The target was an Inovirus Gp2 family protein from Enterobacterales.

Target sequence: MSIVNPNYQMNPFLLAQLHNHVHTLQARYSKLLAFRMDFFYLKDSVLFKQRTNDYSLCDIWRLAEMAMEFNGVIGYAWVMEYTAQHGIHFHAVFYLNGHQHQNYFPTAQCITQHWQAITRGQGYVHDCSRDTTRYPRQGQGRLDHTQTRRFNALLYAVSYLAKEEQKDGVYCYRTSRVEPPSGRGRPRQQ

Starting minibinder sequence: SLEERLARFYELVKRAEAAVEARMDELEERYPDADRLTAIVTLTNEDGDSLTMIFRRSMGARARRR

In silico complex, binder last:
Amino acid sequence: MSIVNPNYQMNPFLLAQLHNHVHTLQARYSKLLAFRMDFFYLKDSVLFKQRTNDYSLCDIWRLAEMAMEFNGVIGYAWVMEYTAQHGIHFHAVFYLNGHQHQNYFPTAQCITQHWQAITRGQGYVHDCSRDTTRYPRQGQGRLDHTQTRRFNALLYAVSYLAKEEQKDGVYCYRTSRVEPPSGRGRPRQQ
Amino acid sequence: SLEERLARFYELVKRAEAAVEARMDELEERYPDADRLTAIVTLTNEDGDSLTMIFRRSMGARARRR
């Protein structure tokens, strides 16, 4: 199974950074539960028409850092994109501690509610992990270090964030900070 | 607070964006035959906040207009 979505040309620097972030999370946490979310502004809203890169950056950064305060959220990554149809929008992945969570839906609902609050009701969210028509290869589900096939599916799903399309001009990304594994031969924590 | 940290970091972002865009303008003039120019900038503050910005300019359309 390919670890890169073949339908898109990839930014090799961004792809490496996003894949390395996944590897670092798996080295630090023995079980991951990952899910994809996309964040948008409603087309007819004031924010869609007037949101600049800098204010949109504040919206997603605030959201992602607030998400890290939820029980069992251990990481995230997001990438900014732009199209005329969707305006400024974000592709994201969130990671839960798989020992604390068996199901991402409650956390995704909390994140959605916070996006709506941050945008004062002018934003919406697409839960990519439930859209098998548009995202036929998803790395969601609980992963441990022995499930190579599911891990490769996660790398495949995350590679979508690194696509070159819709990223002309200036854009930005952020990955959550991950503590390095212990140096004493016990690399994973629970 | 997070709001105060973002506001301080935001000033750094604005200054960096302006400086990098000006440099990219100079590089376009210097290398008009390039297919693409890319600048990758990681901004970090003393609070440990960081952001990576990617500046991309596709140059192929300009070459075709000559």
């Amino acid at each position: 199974m390919s670890i890169v979505n073949p339908n898109y040309q990839m930014n090799p620097f961004l792809l490496a950074q996003l894949h390395n972030h996944v590897h670092t999370l798996q080295a630090r946490y023995s079980k991951l539960l990952a899910f994809r979310m996309d964040f948008f502004y409603l087309k007819d809203s004031v924010l869609f028409k007037q949101r600049t890169n800098d204010y949109s950056l504040c919206d997603i950064w605030r959201l992602a850092e607030m998400a890290m305060e939820f029980n069992g959220v251990i990481g995230y990554a997001w990438v900014m994109e732009y199209t005329a149809q969707h305006g400024i929008h974000f592709h994201a992945v969130f990671y839960l501690n798989g020992h604390q969570h068996q199901n991402y839906f409650p956390t995704a609902q909390c994140i959605t509610q916070h996006w709506q609050a941050i945008t004062r009701g002018q934003g919406y969210v697409h839960d990519c992990s439930r859209d098998t028509t548009r995202y036929p290869r998803q790395g969601q589900g609980r992963l441990d270090h022995t499930q190579t096939r599911r891990f490769n599916a996660l790398l495949y799903a995350v590679s979508y964030l690194a696509k070159e399309e819709q990223k002309d001009g200036v854009y930005c990304y952020r990955t959550s900070r991950v503590e390095p594994p212990s140096g004493r031969g016990r690399p994973r924590q629970q | 607070s997070l709001e105060e940290r973002l506001a301080r970091f935001y000033e750094l972002v604005k200054r960096a964006e302006a400086a990098v865009e000006a440099r990219m303008d100079e590089l376009e003039e210097r290398y008009p035959d390039a297919d693409r120019l890319t600048a990758i900038v990681t901004l970090t503050n003393e609070d440990g906040d960081s952001l990576t910005m990617i500046f991309r300019r596709s140059m192929g359309a300009r070459a075709r207009r000559r």

Every structure and binding outcome here was computed, and none was measured experimentally.

The first step made Asp49Thr and Arg56Gln in the starting design, the initial parent. Honestly, the mutant looked like a step backward in the prediction. On the binder's second strand, Thr49 still rested against target Trp61. Gln56 kept the backbone hydrogen bond with target Gly169 but lost arginine's salt bridge and hydrogen bond to Glu164. It bonded to target Asp168 instead, as did binder Ser58. Both changes removed a charge, and either could have carried the cost.

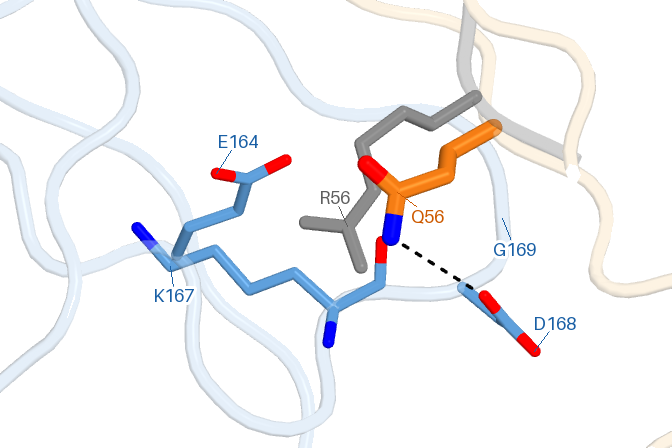
Arg56Gln, with the old side chain in gray, the new in orange, and target Glu164, Lys167, Asp168 and Gly169 in blue. Each close-up shows one of several predicted models, with close polar atoms joined by dashes; the discussion ignores those that don't recur across predictions.

The Leu6Arg and Ile54Val variant was expected to bind far less tightly than the parent. Leu6, on the binder's first helix, had lain against target Trp61, while Ile54, on the second strand, had touched target Tyr171 and Tyr173. The variant could not be placed reliably, leaving no new contacts to read. A charge at a hydrophobic helix position was a plausible cause.

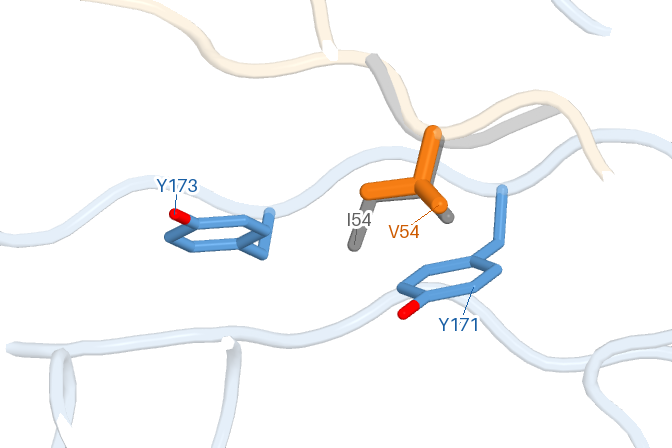
Ile54Val beside target Tyr171 and Tyr173.

Swapped into the parent, Ser50Pro and Phe55Tyr greatly boosted predicted binding, and this design became the new parent. Pro50 kept serine's backbone hydrogen bond to target Arg174, and Tyr55 reached target Gly169 as well as Val170, which phenylalanine had already touched. On the binder helix, Leu2 moved from target Arg62 to Trp61, and Arg5 gained contact with target Trp61 and a salt bridge to Glu65. Binder Asp49 and Leu51 left target Trp61 and Leu57, respectively. Proline's restricted backbone may have favored this seating, though neither change was tested alone.

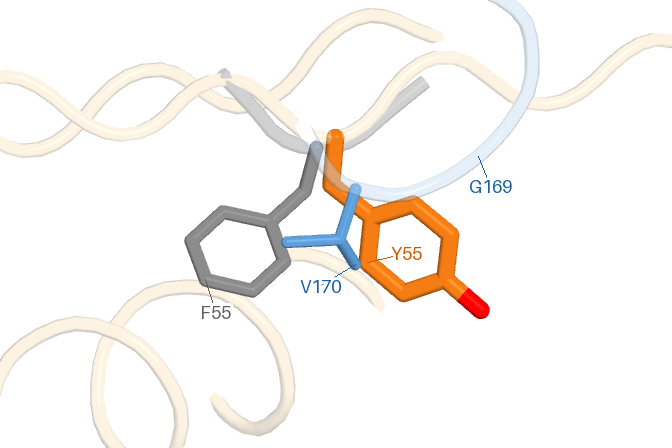
Phe55Tyr beside target Gly169 and Val170.

Computed for Leu6Asn with Leu51Ile: much weaker binding to the target. In the parent, Leu6 had nestled against target Cys58 and Trp61, and strand residue Leu51 against target Cys172. No dependable complex emerged for the variant. Asparagine, like arginine before it, probably suited that hydrophobic patch poorly, although isoleucine's branching could also have interfered.

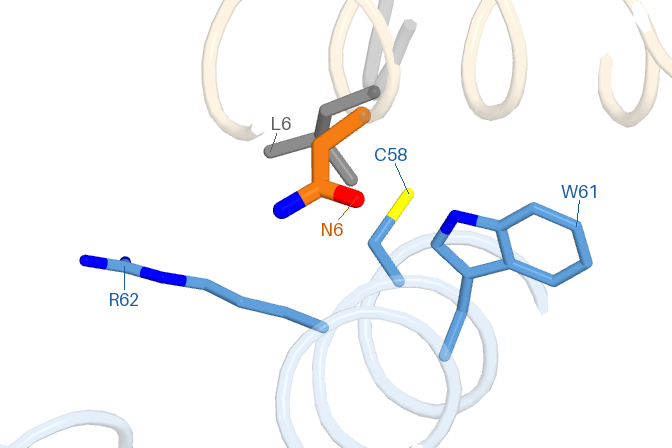
Leu6Asn near target Cys58, Trp61 and Arg62.

The next step paired Ile54Asn with Tyr55Val. Honestly, the modelled mutant looked like a wash, and the parent stayed. Asn54 kept the backbone pairing and packing with target Tyr171 and added a hydrogen bond to it, but lost Tyr173. Val55 held target Val170 and let go of Gly169. Binder Thr52 traded contact with target Phe13 for a backbone bond to Tyr173. This stretch may have tolerated new side chains because strand pairing relies on main-chain atoms.

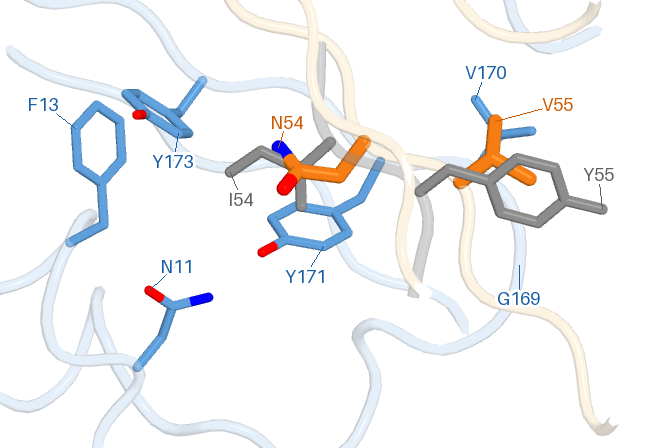
Ile54Asn and Tyr55Val with target Phe13, Gly169, Val170, Tyr171 and Tyr173.

The Glu3Gly and Arg56Lys variant was predicted to bind much more loosely than the parent. Binder Glu3 had only grazed target Arg62, whereas Arg56 had formed salt bridges with target Glu164 and Asp168. The variant's position on the target was uncertain. Glycine may have destabilized the helix, since lysine at least preserved the charge, but the two effects were not separated.

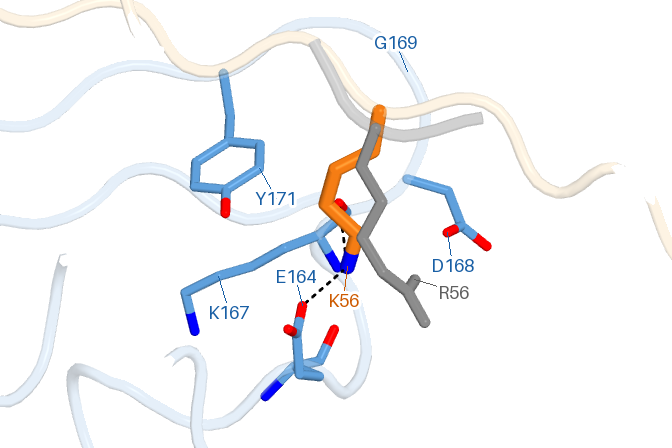
Arg56Lys near target Glu164, Asp168, Gly169 and Tyr171.

Introduced together, Arg56Ser and Arg57Met left predicted binding about where it was, and neither was kept. Ser56 retained the backbone bond to target Gly169 without arginine's salt bridges. Binder Arg57 had only brushed target Asp168, and Met57 found no lasting partner. Arg36, on the binder's first strand, picked up a salt bridge to Asp168, perhaps compensating. Arginine at position 56 thus appeared dispensable here, which cast more suspicion on Glu3Gly in the previous step.

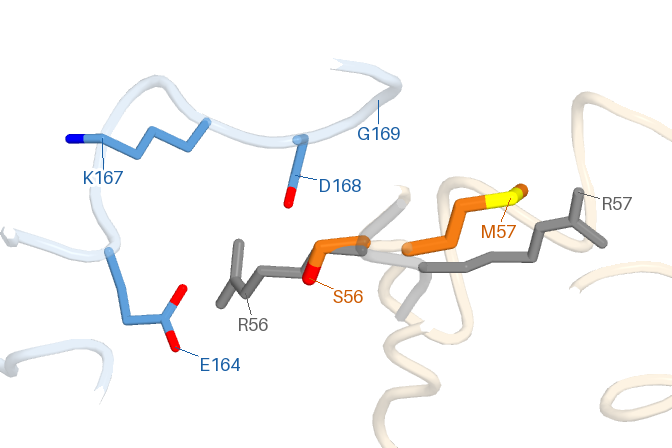
Arg56Ser and Arg57Met near target Glu164, Lys167, Asp168 and Gly169.

Computed for Val20Tyr with Tyr55Met: essentially unaltered binding, so the parent stood. On the binder helix, Tyr20 settled against target Val170, which valine had scarcely reached. Met55 also held Val170 but lost target Gly169. Binder Met53 came away from Val170, and binder Arg56 gained contact with target Tyr171. Several arrangements of nonpolar surface apparently served equally well around Val170.

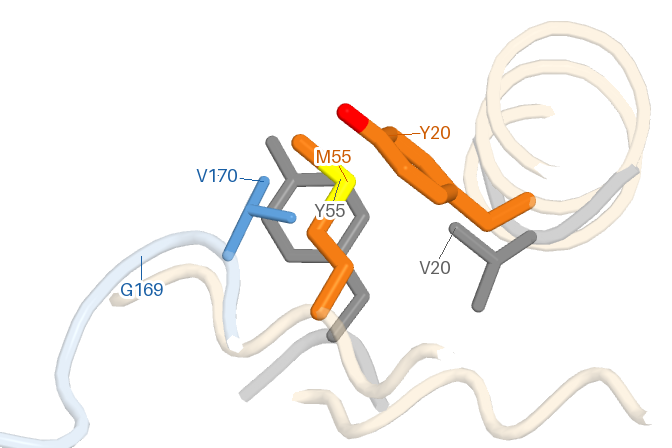
Tyr55Met and Val20Tyr around target Gly169 and Val170.

Arg5Thr and Pro50Glu came next. Honestly, the mutant looked like a setback in the model. Thr5 still touched target Trp61 but lost the salt bridge to Glu65, while Glu50 preserved the backbone bond to target Arg174. Binder Leu2 shifted from target Trp61 to Arg62 and Glu65, and binder Phe9 lost target Leu57 and Cys58. Removing either the charge pair or proline's rigidity may have unsettled the helix packing.

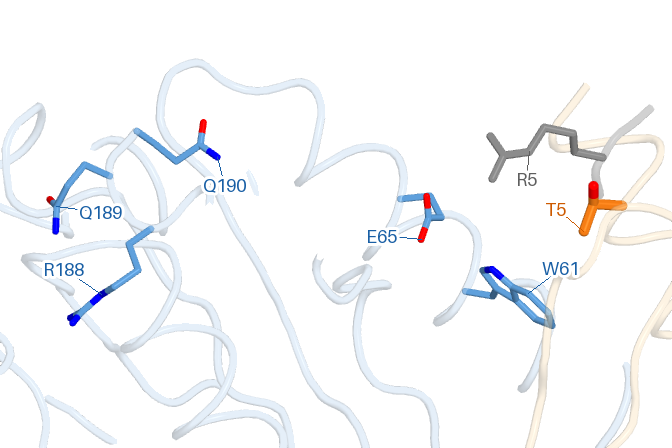
Arg5Thr with target Trp61, Glu65 and the terminal residues Arg188 to Gln190.

The Phe9Glu and Thr52Phe variant was expected to hold the target far less tightly than the parent. Binder Phe9 had covered Leu57, Cys58 and Trp61 on the target helix, and binder Thr52 had sat against target Phe13 and Tyr173. No trustworthy arrangement was found for the variant. Burying a carboxylate in the first site would probably be costly, and a bulky ring might have crowded the second.

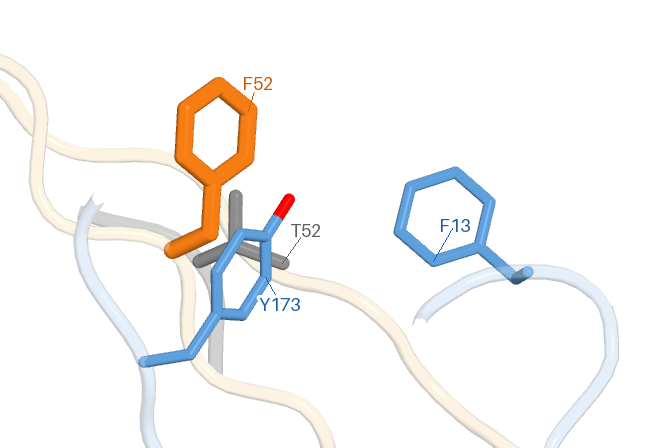
Thr52Phe beside target Phe13 and Tyr173.

Placed in the parent, Phe9Tyr and Ile54Val did not appreciably alter modelled binding and were set aside. Tyr9 kept target Leu57 and Trp61 but lost Cys58. Val54 kept its backbone bond and packing with target Tyr171 but lost Tyr173, and binder Thr52 left target Phe13. Retaining an aromatic ring at position 9 seemed sufficient. The tolerance of Val54 also pointed toward Leu6Arg as the trouble in the second step, albeit in a different parent.

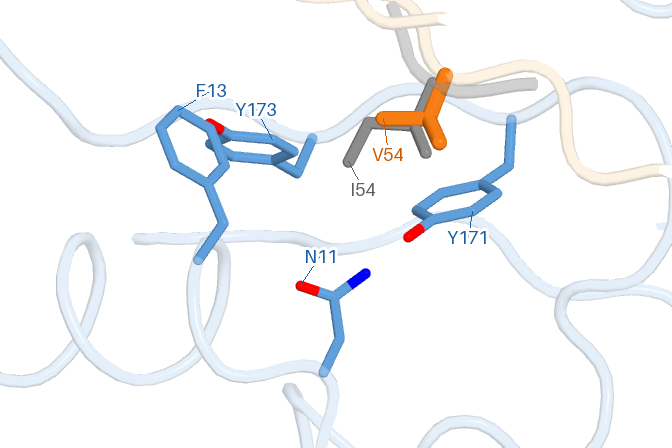
Ile54Val with target Asn11, Phe13, Tyr171 and Tyr173.

Computed for Phe9Leu with Thr52Ile: far weaker binding. The model gave no reliable placement, so the fate of binder Phe9's contacts around target Trp61, and of binder Thr52's with target Phe13 and Tyr173, was unknown. Both replacements were hydrophobic, suggesting that greasiness alone was not enough. The flat ring at position 9, the small polar residue at 52, or both may have mattered.

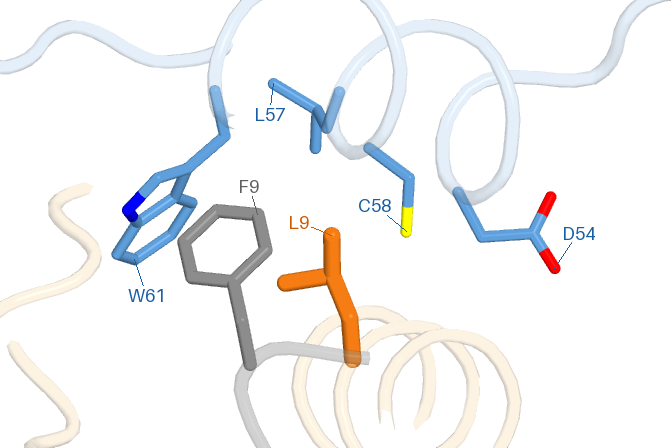
Phe9Leu near target Asp54, Leu57, Cys58 and Trp61.

The following step combined Arg5Asn and Phe9Ile. Honestly, the prediction looked like a long step backward. Asn5 made no steady contact where arginine had engaged target Trp61 and Glu65. Ile9 kept target Cys58 and Trp61 but lost Leu57. Binder Leu2 and Leu6 both left Trp61 and met target Arg62. Poorer coverage of the tryptophan was a likely explanation, and either change could have contributed.

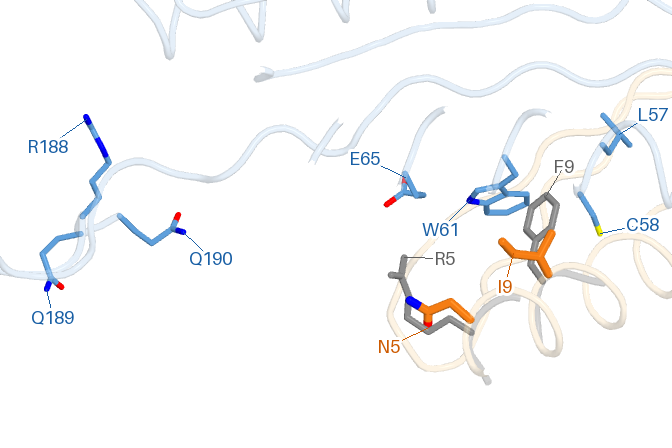
Phe9Ile and Arg5Asn with target Leu57, Cys58, Trp61 and Glu65.

Swapped into the parent, Leu2Met and Met53Ala boosted predicted binding, and both were carried forward. The longer, flexible Met2 kept leucine's contact with target Trp61 and also reached Glu65. On the strand, Met53 had pressed against target Val170 and Cys172, whereas Ala53 only skimmed target Tyr171 and Cys172. Binder Thr52 lost target Phe13 but gained a backbone bond to Tyr173, and binder Leu6 and Lys14 gained target Arg62 and Asp54, respectively. Methionine's reach may have helped, or alanine may have let the binder settle closer.

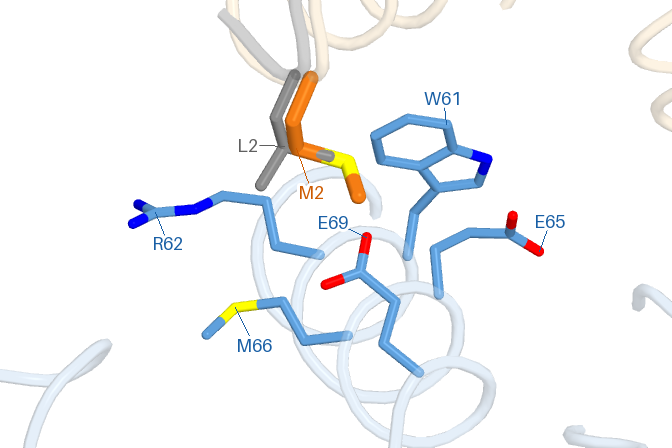
Leu2Met near target Trp61, Arg62, Glu65, Met66 and Glu69.

Computed for Arg5Leu with Leu51Phe: much weaker binding than the new parent. Leu5 removed a positive charge near target Arg174, but also gave up arginine's hold on target Trp61 and Glu65. Phe51 touched target Cys172 as leucine had. Binder Met2 slid from target Trp61 to Arg62, binder Asp49 lost its salt bridge to Arg174, and binder Thr52 lost its backbone bond to target Tyr173. The missing arginine, the added bulk, or both seemed to disturb helix and strand together.

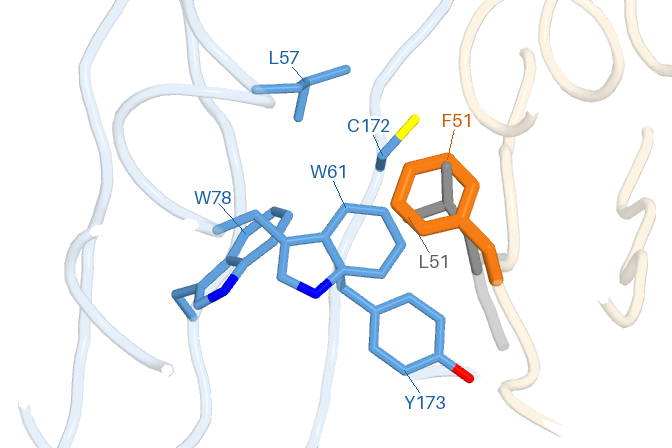
Leu51Phe among target Leu57, Trp61, Trp78, Cys172 and Tyr173.

The best design carried Leu2Met, Ser50Pro, Met53Ala and Phe55Tyr. It was predicted to bind far better than the start, with a confidently modelled interface.

Final sequence: SMEERLARFYELVKRAEAAVEARMDELEERYPDADRLTAIVTLTNEDGDPLTAIYRRSMGARARRR

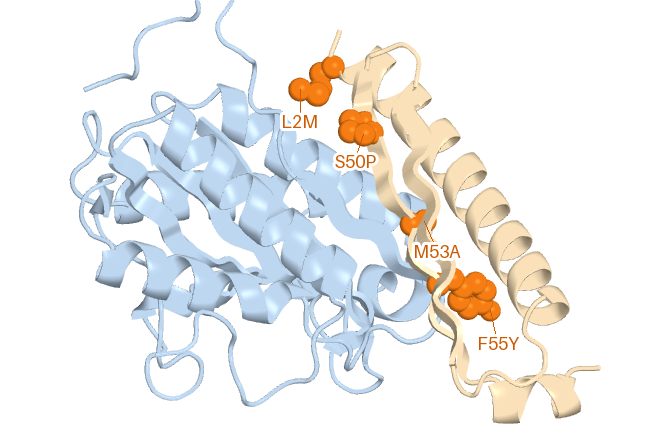
The final complex, with the target in pale blue, the binder in pale orange and the side chains changed from the start as orange spheres.

The predictions favored a binder helix that covered target Trp61 and its neighbors, using methionine or leucine at position 2, arginine at 5 to reach target Glu65, leucine at 6 and an aromatic ring at 9. Binder Tyr10 and Lys14 engaged target Asp54 but were never varied. The predictions also favored a strand hydrogen-bonded through its backbone along target Gly169 to Arg174, with Pro50, Leu51, Thr52 and a small residue at 53. Binder positions 54 to 57 were more forgiving, although every residue tried at 55 offered nonpolar surface to target Val170. Because changes came in pairs, the things to avoid remained inferences: replacing Arg5, polar or charged residues at 6, nonaromatic residues at 9, glycine at helix position 3, and bulkier or differently branched side chains at 51 and 52.